# Fitting an antibody to a lysine-rich face of a DUF4258 protein

The surface this antibody covers is built from helices rich in lysine, strands that mix arginines with hydrophobic side chains, and a loop bearing a lysine beside a tyrosine. It belongs to a DUF4258 domain-containing protein from a Candidatus Woesearchaeota archaeon.

Target sequence: MKFSNIIIEDKIKEKILTKHRVEAEEIKRVLLSNPLVLRAKYERYMAIGKDEIYLTIIFESKKDITSIITAYHSSEAQIKLYKKKKF

Starting antibody Fv: VH: QVQLVQSGAEVKKPGASVKVSCETSGYTDDDYDMSWVRQAPGHGLEWMGWINNELDNTNYAQKLQGRVTMTTDTSTSTAYMELRSLRSDDTAVYYCARDELPGFYLDYWGQGTLVTVSS VL: DIQMTQSPSSVSASVGDRVTITCRASQGIDYSLAWFQHKPGKAPKLLIYAADILQSGVPSRFSGSGSGTDFTLTISSLQPEDFATYYCQQYSRSSLTFGQGTRLEIK

Folding the sequences together gives this model.
Amino acid sequence: MKFSNIIIEDKIKEKILTKHRVEAEEIKRVLLSNPLVLRAKYERYMAIGKDEIYLTIIFESKKDITSIITAYHSSEAQIKLYKKKKF
Amino acid sequence: QVQLVQSGAEVKKPGASVKVSCETSGYTDDDYDMSWVRQAPGHGLEWMGWINNELDNTNYAQKLQGRVTMTTDTSTSTAYMELRSLRSDDTAVYYCARDELPGFYLDYWGQGTLVTVSS
Amino acid sequence: DIQMTQSPSSVSASVGDRVTITCRASQGIDYSLAWFQHKPGKAPKLLIYAADILQSGVPSRFSGSGSGTDFTLTISSLQPEDFATYYCQQYSRSSLTFGQGTRLEIK
């Protein structure tokens, strides 16, 4: 999946930084790194990828707009999923 | 040290309601769903539904639609499952199980709560 | 909803045997399949996720394979503590479903 028009609302950006210590620029870099993308609940998607560390990003995608829902440092299980299923 | 600790066993009469609690610790609960699964005596595991705390969304198994309500209280890190209009075939062990976002695989489980429905 | 059908319903085997349990989905689910072990009086335990990825802390004698509609759980050398009921579970859709279970009895 290619990502364009990435939107992170200010409230979401603040929550992610405060709760998960993930910056918006890290999210954007991981999305542009050709991450592993899977379906999630409620018509959402999960992206797992690595820039300097592994991040998991939950997003919606409508009409070329990528709206970030949340992001956090990937769990061990999600890193294993990336390593086994990416490619 | 992820823990899910459920409320104690309950005995109910047909037509009553039951509300089972699941107190969580050892993780940030707004990044995970909570599923509820039950097992009646002599039967397999049955998924009842999930609740997403952050998105305030629920999804219930179709056969339980209208009889089940799942809620959370983030101030106490507690999830609740309420089952109404109880029948004898609702006798089961009820489990809460953490669902890693957006994983859908149930990695940590509560100890189970026996609910007995008898007249 | 996606129906999950396990085979066999029960199996009796000896310590050291290789045991294979199968699970079939009524529709394609890619690799969105988990395996659980359930012992009486205990909560279910996740063994395998994504069809073939071993959960942390699970012995390496457990393995999973398959994709699409047909999946297999294998125990390469059965141990006494492996007496349990095993369930597959699909998570490809918003509604989760379990297989009916396979009861493993040790001779």

Every structure and binding effect described here comes from calculation, not experiment. Binder residues are labelled heavy or light, and all others belong to the target. Numbering runs sequentially along each chain rather than following an antibody scheme. Each mutant is made from, and compared with, the current lead, initially the starting design.

## Light Y31M/I53E

Light Y31 rests against L38 and K85, and light I53 against K80, L81 and K84. What do methionine and glutamate do in their places?

Prediction: The mutant scores far below the current lead and has no reliable pose. Glutamate might seem to suit the lysines, but their hydrocarbon stems and L81 may prefer a nonpolar neighbour. Losing the ring could also contribute.

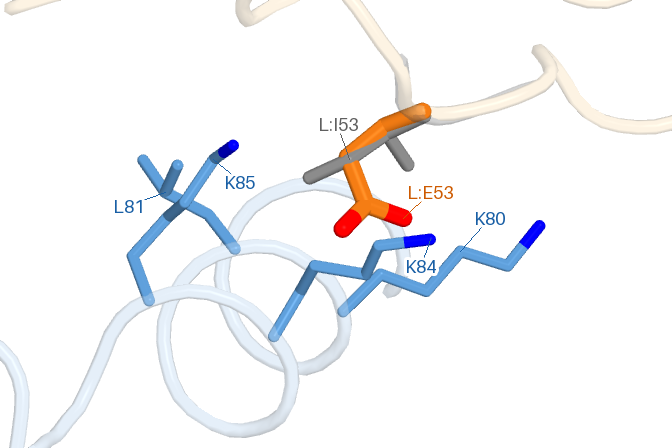
Light I53E, overlaid on the earlier pose near K80, L81, K84 and K85, with the old side chain gray, the new orange and target residues blue. Dashes in these pictures mark polar contacts in a single prediction; the text follows the consensus of the predictions, so the two can differ.

## Heavy D31Y / light S56L

Heavy D31 hydrogen-bonds to H20, while light S56 only grazes E76 and K80. How do larger side chains fare?

Prediction: The modelled interaction is essentially unchanged, and the lead stays. Tyrosine lies against H20 and Y72, perhaps making up for the lost hydrogen bond, while leucine merely brushes E76.

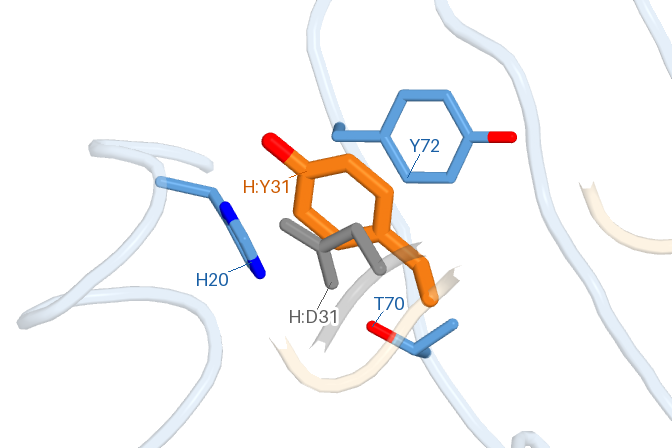
Heavy D31Y with H20, T70 and Y72.

## Heavy L55F / light Y31L

Heavy L55 leans on R44, and light Y31 on L38 and K85. What happens when the first gains a ring and the second loses one?

Prediction: This is expected to be a weaker binder. Its placement is uncertain, so new contacts cannot be read. Crowding near R44 or reduced packing along K85 could be responsible.

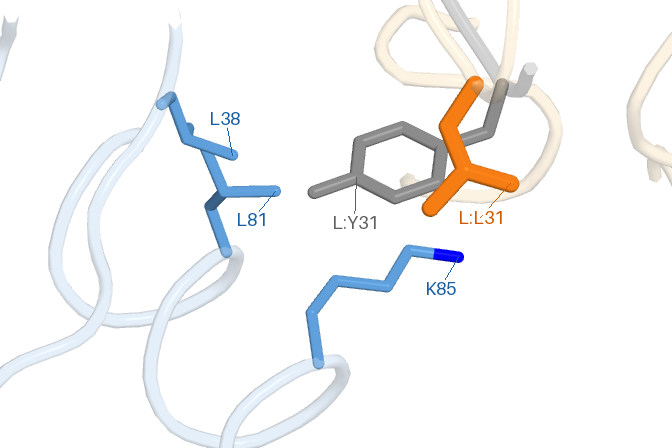
Light Y31L with L38, L81 and K85.

## Heavy W50Y / light Y49H

Heavy W50 lies against K41 and Y42. Light Y49, a framework residue, touches A77 and hydrogen-bonds to its backbone. What follows from exchanging both rings for others?

Prediction: The modelled interaction gets much weaker, with no dependable pose. Both replacements are smaller and may fall short of their partners, though their effects cannot be separated.

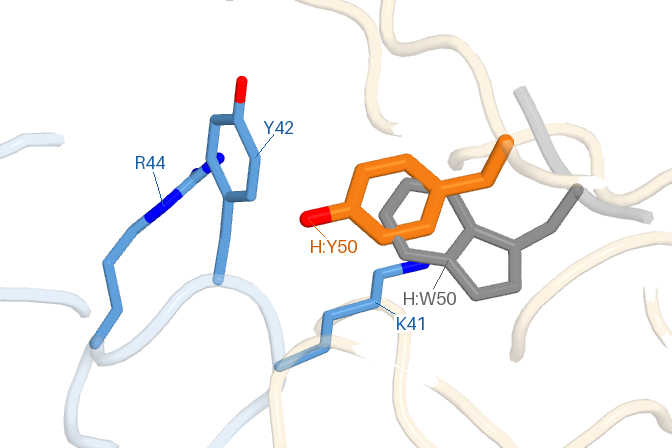
Heavy W50Y with K41, Y42 and R44.

## Heavy E100S/F104E

In CDR-H3, heavy E100 hydrogen-bonds to S75 and contacts Q78, while heavy F104 covers A40 and K41. What comes of relocating the negative charge?

Prediction: The mutant scores below the lead. Serine makes no lasting contact, and the new glutamate touches K41 and bonds to its backbone without forming a salt bridge. That probably repays too little for the lost contacts and for stripping water from a charge.

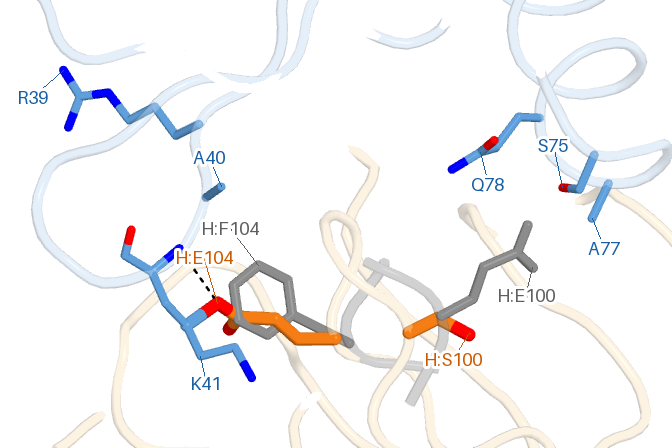
Heavy E100S/F104E with A40, K41, S75 and Q78.

## Heavy E100L/F104Y

Heavy E100, beside S75 and Q78, now becomes leucine, and heavy F104, on A40 and K41, gains a hydroxyl. How does this pair compare?

Prediction: It scores about level with the lead and is not kept. Leucine skims S75, A77 and Q78. Tyrosine preserves the ring's packing and hydrogen-bonds to the backbone of A40 and K41, possibly offsetting the lost bond to S75.

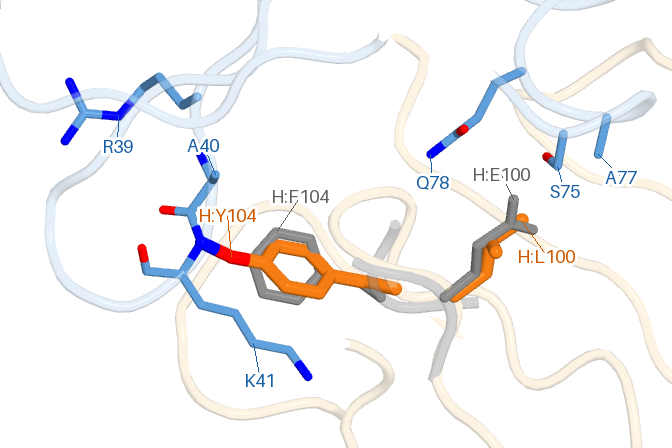
Heavy E100L/F104Y with A40, K41, S75, A77 and Q78.

## Heavy D56G / light Y31F

Heavy D56 has no persistent target contact, and light Y31 meets L38 and K85. Does removing the acidic side chain and the hydroxyl matter?

Prediction: Expected binding stays about the same, so the lead stands. Glycine also makes no steady contact, and phenylalanine keeps both partners, suggesting that the hydroxyl is dispensable.

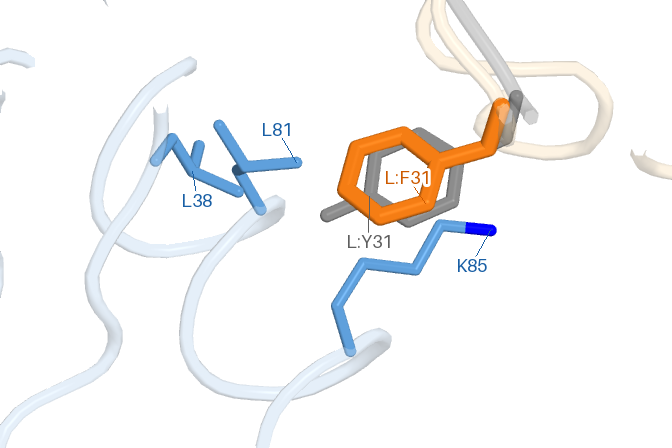
Light Y31F with L38, L81 and K85.

## Heavy L55V / light I53V

Heavy L55 contacts R44, and light I53 sits among K80, L81 and K84. What if each is shortened to valine?

Prediction: A much weaker binder is expected, and no convincing pose emerges. Shorter side chains may loosen the packing, but this pair cannot show which site matters.

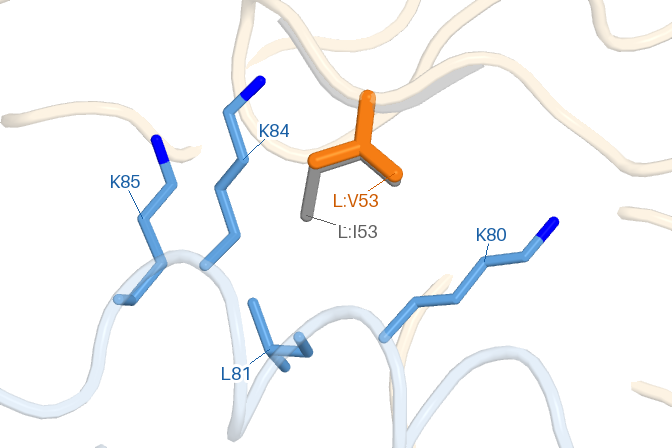
Light I53V, overlaid on the earlier pose near K80, L81, K84 and K85.

## Light A50Q/S94M

Light A50 hydrogen-bonds through its backbone to K85, and light S94 just reaches Y42. What do longer side chains bring?

Prediction: The mutant scores far below the lead and cannot be placed with confidence. Added bulk may disturb the backbone bond to K85 or crowd Y42.

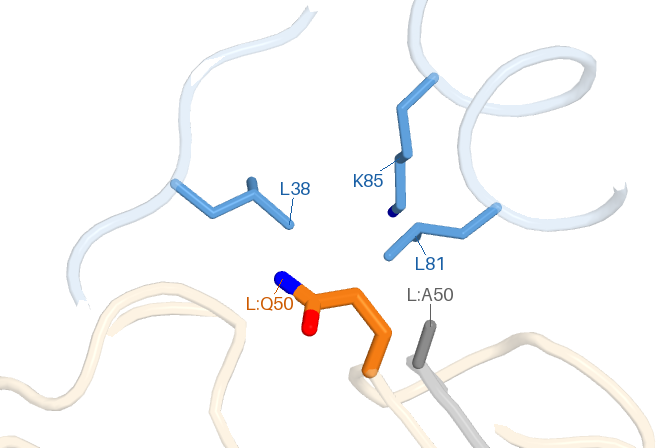
Light A50Q with L38, L81 and K85.

## Heavy F104I / light S32L

Heavy F104 presses on A40 and K41, whereas light S32 has no regular target partner. How do branched aliphatic residues perform here?

Prediction: The modelled interaction gets stronger, and this mutant becomes the current lead. Isoleucine settles against M46, a plausible hydrophobic match. Leucine has no steady contact but could help indirectly, so neither mutation alone earns the credit.

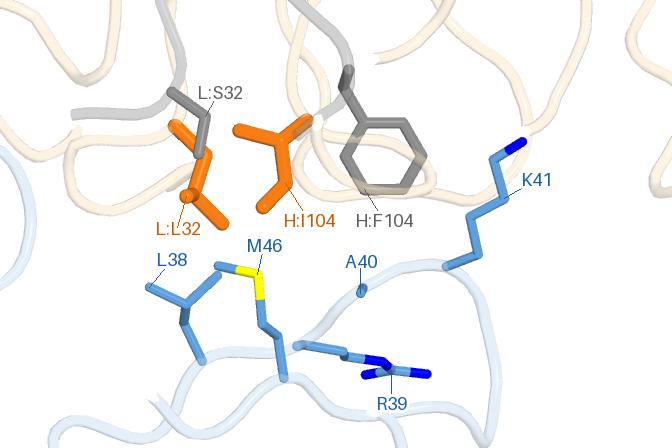
Heavy F104I and light S32L with L38, A40, K41 and M46.

## Heavy N57E/P102G

In this lead, heavy N57 holds no stable contact, and heavy P102 rests on A40 and I58. What results from adding a charge and removing proline's ring?

Prediction: The mutant scores above the lead and replaces it. Glutamate forms a salt bridge with R44 and lies against Y42, while glycine only grazes A40, K41 and I58. Heavy L55 also reaches I69, and the heavy T58 backbone bonds to Y42. Charge pairing and a more flexible CDR-H3 may both help.

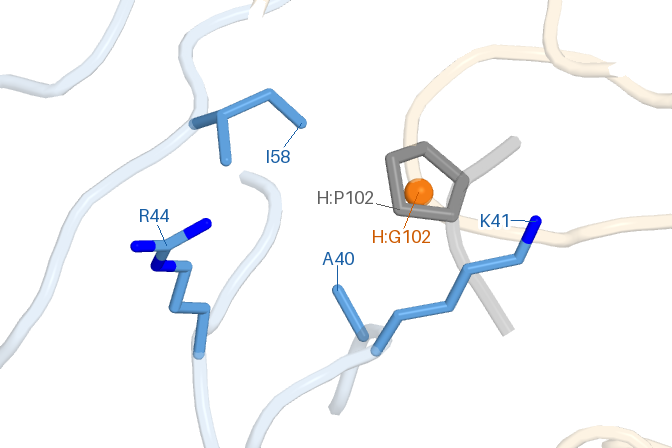
Heavy P102G with A40, K41, R44 and I58.

## Light D52L/S94W

Light D52 forms a salt bridge with K85, and light S94 brushes K41 and Y42. What is the effect of making both hydrophobic?

Prediction: The modelled interaction gets far weaker, leaving no trustworthy pose. K85 loses an acidic partner, and tryptophan may be too large beside the target loop. Either could explain the drop.

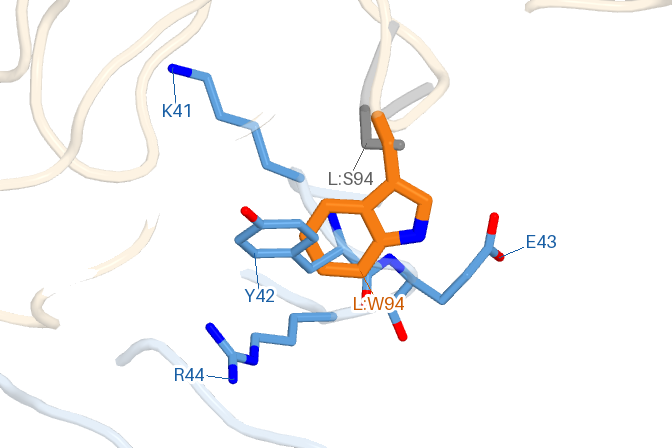
Light S94W, overlaid on the earlier pose near K41, Y42, E43 and R44.

## Heavy N52S / light Y91T

Neither heavy N52 nor light Y91 touches the target consistently. What happens when both shrink?

Prediction: This is expected to be a stronger binder, and it becomes the lead. Neither new residue makes a steady contact. Elsewhere, heavy E54 meets H20, heavy D30 trades its K19 salt bridge for packing, and light R93 nears the like-charged R39. Heavy L55 leaves I69, and light Y31 leaves L38. These mixed shifts do not explain the gain.

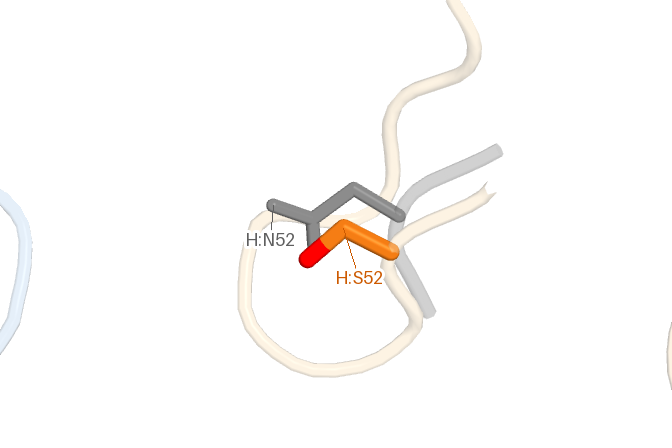
Heavy N52S, with no target residue near enough to draw.

## Heavy E57N/G102P

Heavy E57 pairs with R44, and heavy G102 skims A40, K41 and M46. How do the original residues fare in this newer setting?

Prediction: They score below the lead. Proline contacts A40 and M46, and heavy D30 regains its salt bridge, but asparagine loses R44, and some packing against H20, Q78 and L81 disappears. This supports the glutamate and glycine as a pair, without separating them.

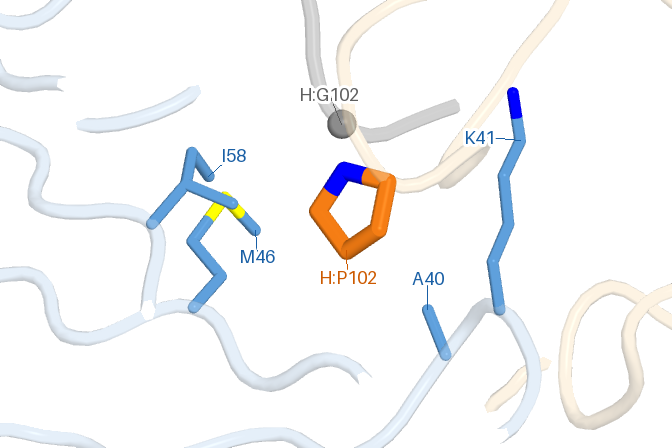
Heavy G102P with A40, K41, M46 and I58.

## Light I53V/L54V

Light I53 touches K80, L81 and K84, and the light L54 backbone hydrogen-bonds to K80. What do adjacent valines change?

Prediction: The mutant scores about the same, and the lead is retained. Light V53 keeps K80 and K84 but loses L81, and the backbone bond survives. This hints that heavy L55V drove the loss in the earlier valine pair, although the background has since changed.

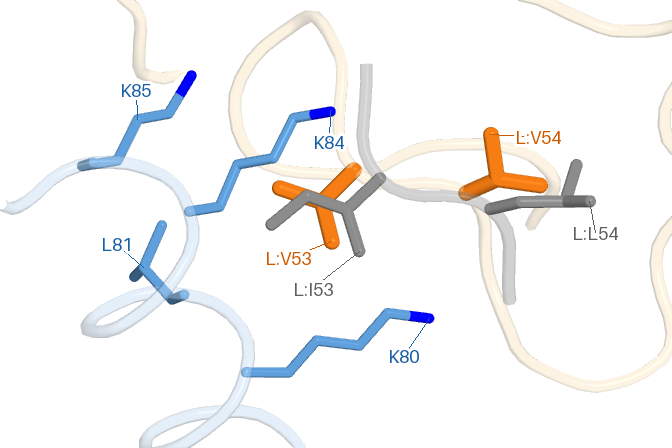
Light I53V/L54V with K80, L81, K84 and K85.

## Heavy E100Y/G102E

Heavy E100 hydrogen-bonds to S75 and Q78, while heavy G102 makes glancing contact with A40, K41 and M46. How do tyrosine and glutamate serve instead?

Prediction: A weaker binder is expected. Tyrosine lies against S75 and Q78 without the hydrogen bonds. Glutamate bonds to the K41 backbone but sits against M46, probably a poor setting for a charge. Heavy I104 also loses L81, and light S94 loses Y42.

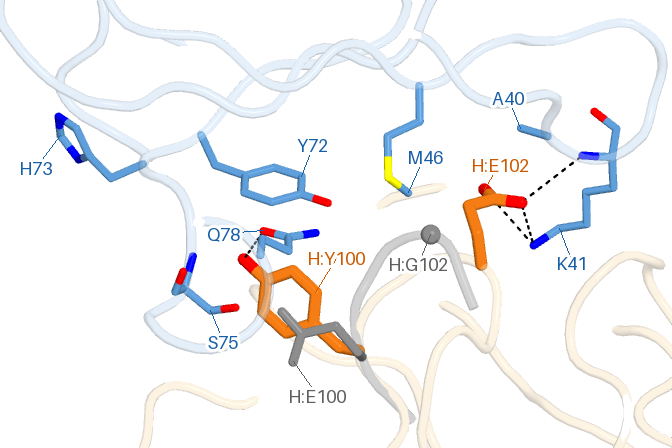
Heavy E100Y/G102E with K41, M46, S75 and Q78.

## Heavy Y105H / light Y31F

Heavy Y105 rests on A77, and light Y31 now on K85 alone. What comes of replacing both tyrosines?

Prediction: The modelled interaction gets stronger, and both mutations are kept. Histidine stays on A77, while phenylalanine spans L38, L81 and K85. Heavy D33 gains contacts with K41 and Y42, though heavy I104 loses M46 and light S94 loses Y42. Broader hydrophobic packing may help, but an earlier mutant carrying light Y31F was neutral, so histidine or the changed surroundings probably matter.

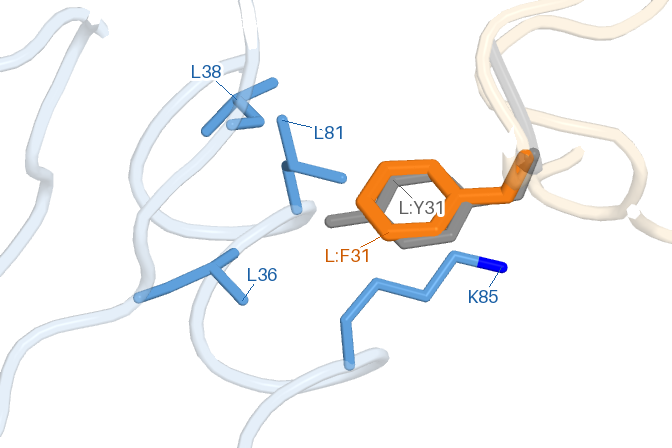
Light Y31F with L36, L38, L81 and K85.

## What this target wants from a binder

The best design carries heavy N52S/N57E/P102G/F104I/Y105H and light Y31F/S32L/Y91T. It scores far above the start, with a confidently predicted interface.

Final sequence: VH: QVQLVQSGAEVKKPGASVKVSCETSGYTDDDYDMSWVRQAPGHGLEWMGWISNELDETNYAQKLQGRVTMTTDTSTSTAYMELRSLRSDDTAVYYCARDELGGIHLDYWGQGTLVTVSS VL: DIQMTQSPSSVSASVGDRVTITCRASQGIDFLLAWFQHKPGKAPKLLIYAADILQSGVPSRFSGSGSGTDFTLTISSLQPEDFATYYCQQTSRSSLTFGQGTRLEIK

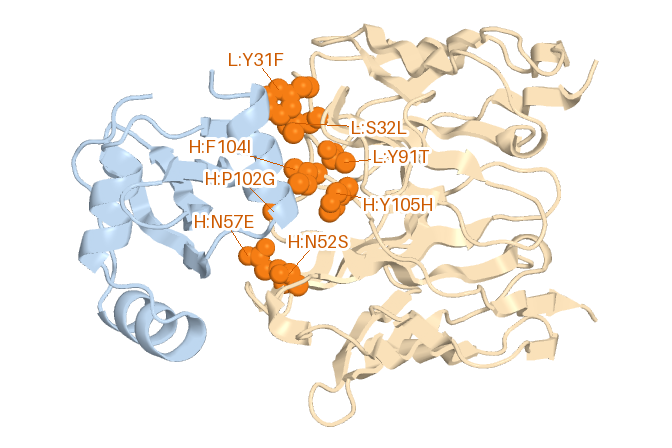
The final complex, with the target pale blue, the binder pale orange and mutated side chains as orange spheres.

The predictions favor acids positioned for salt bridges: heavy D33 and D99 with K41, heavy E54 with K15 and K19, heavy E57 with R44, and light D52 with K85. The case for heavy D33, E54 and D99 rests on contacts alone.

They also favor aromatic rings at heavy 50 against K41 and Y42, light 49 against A77, and light 31 against L38, L81 and K85. Medium-sized aliphatic residues suit heavy 55 and 104 and light 32 and 53. Glycine suits heavy 102, whose backbone ends up bonding to K41 and Y42, while heavy E100 supplies hydrogen bonds to S75 and Q78.

Mutants score lower when they enlarge light 50 or 94, resize heavy 55, shrink heavy 50 and light 49, remove the light 31 ring, or put glutamate at light 53, heavy 102 or heavy 104. A nearby lysine is apparently not enough to justify an acid. Because the mutations come in pairs, each single-position preference remains an inference.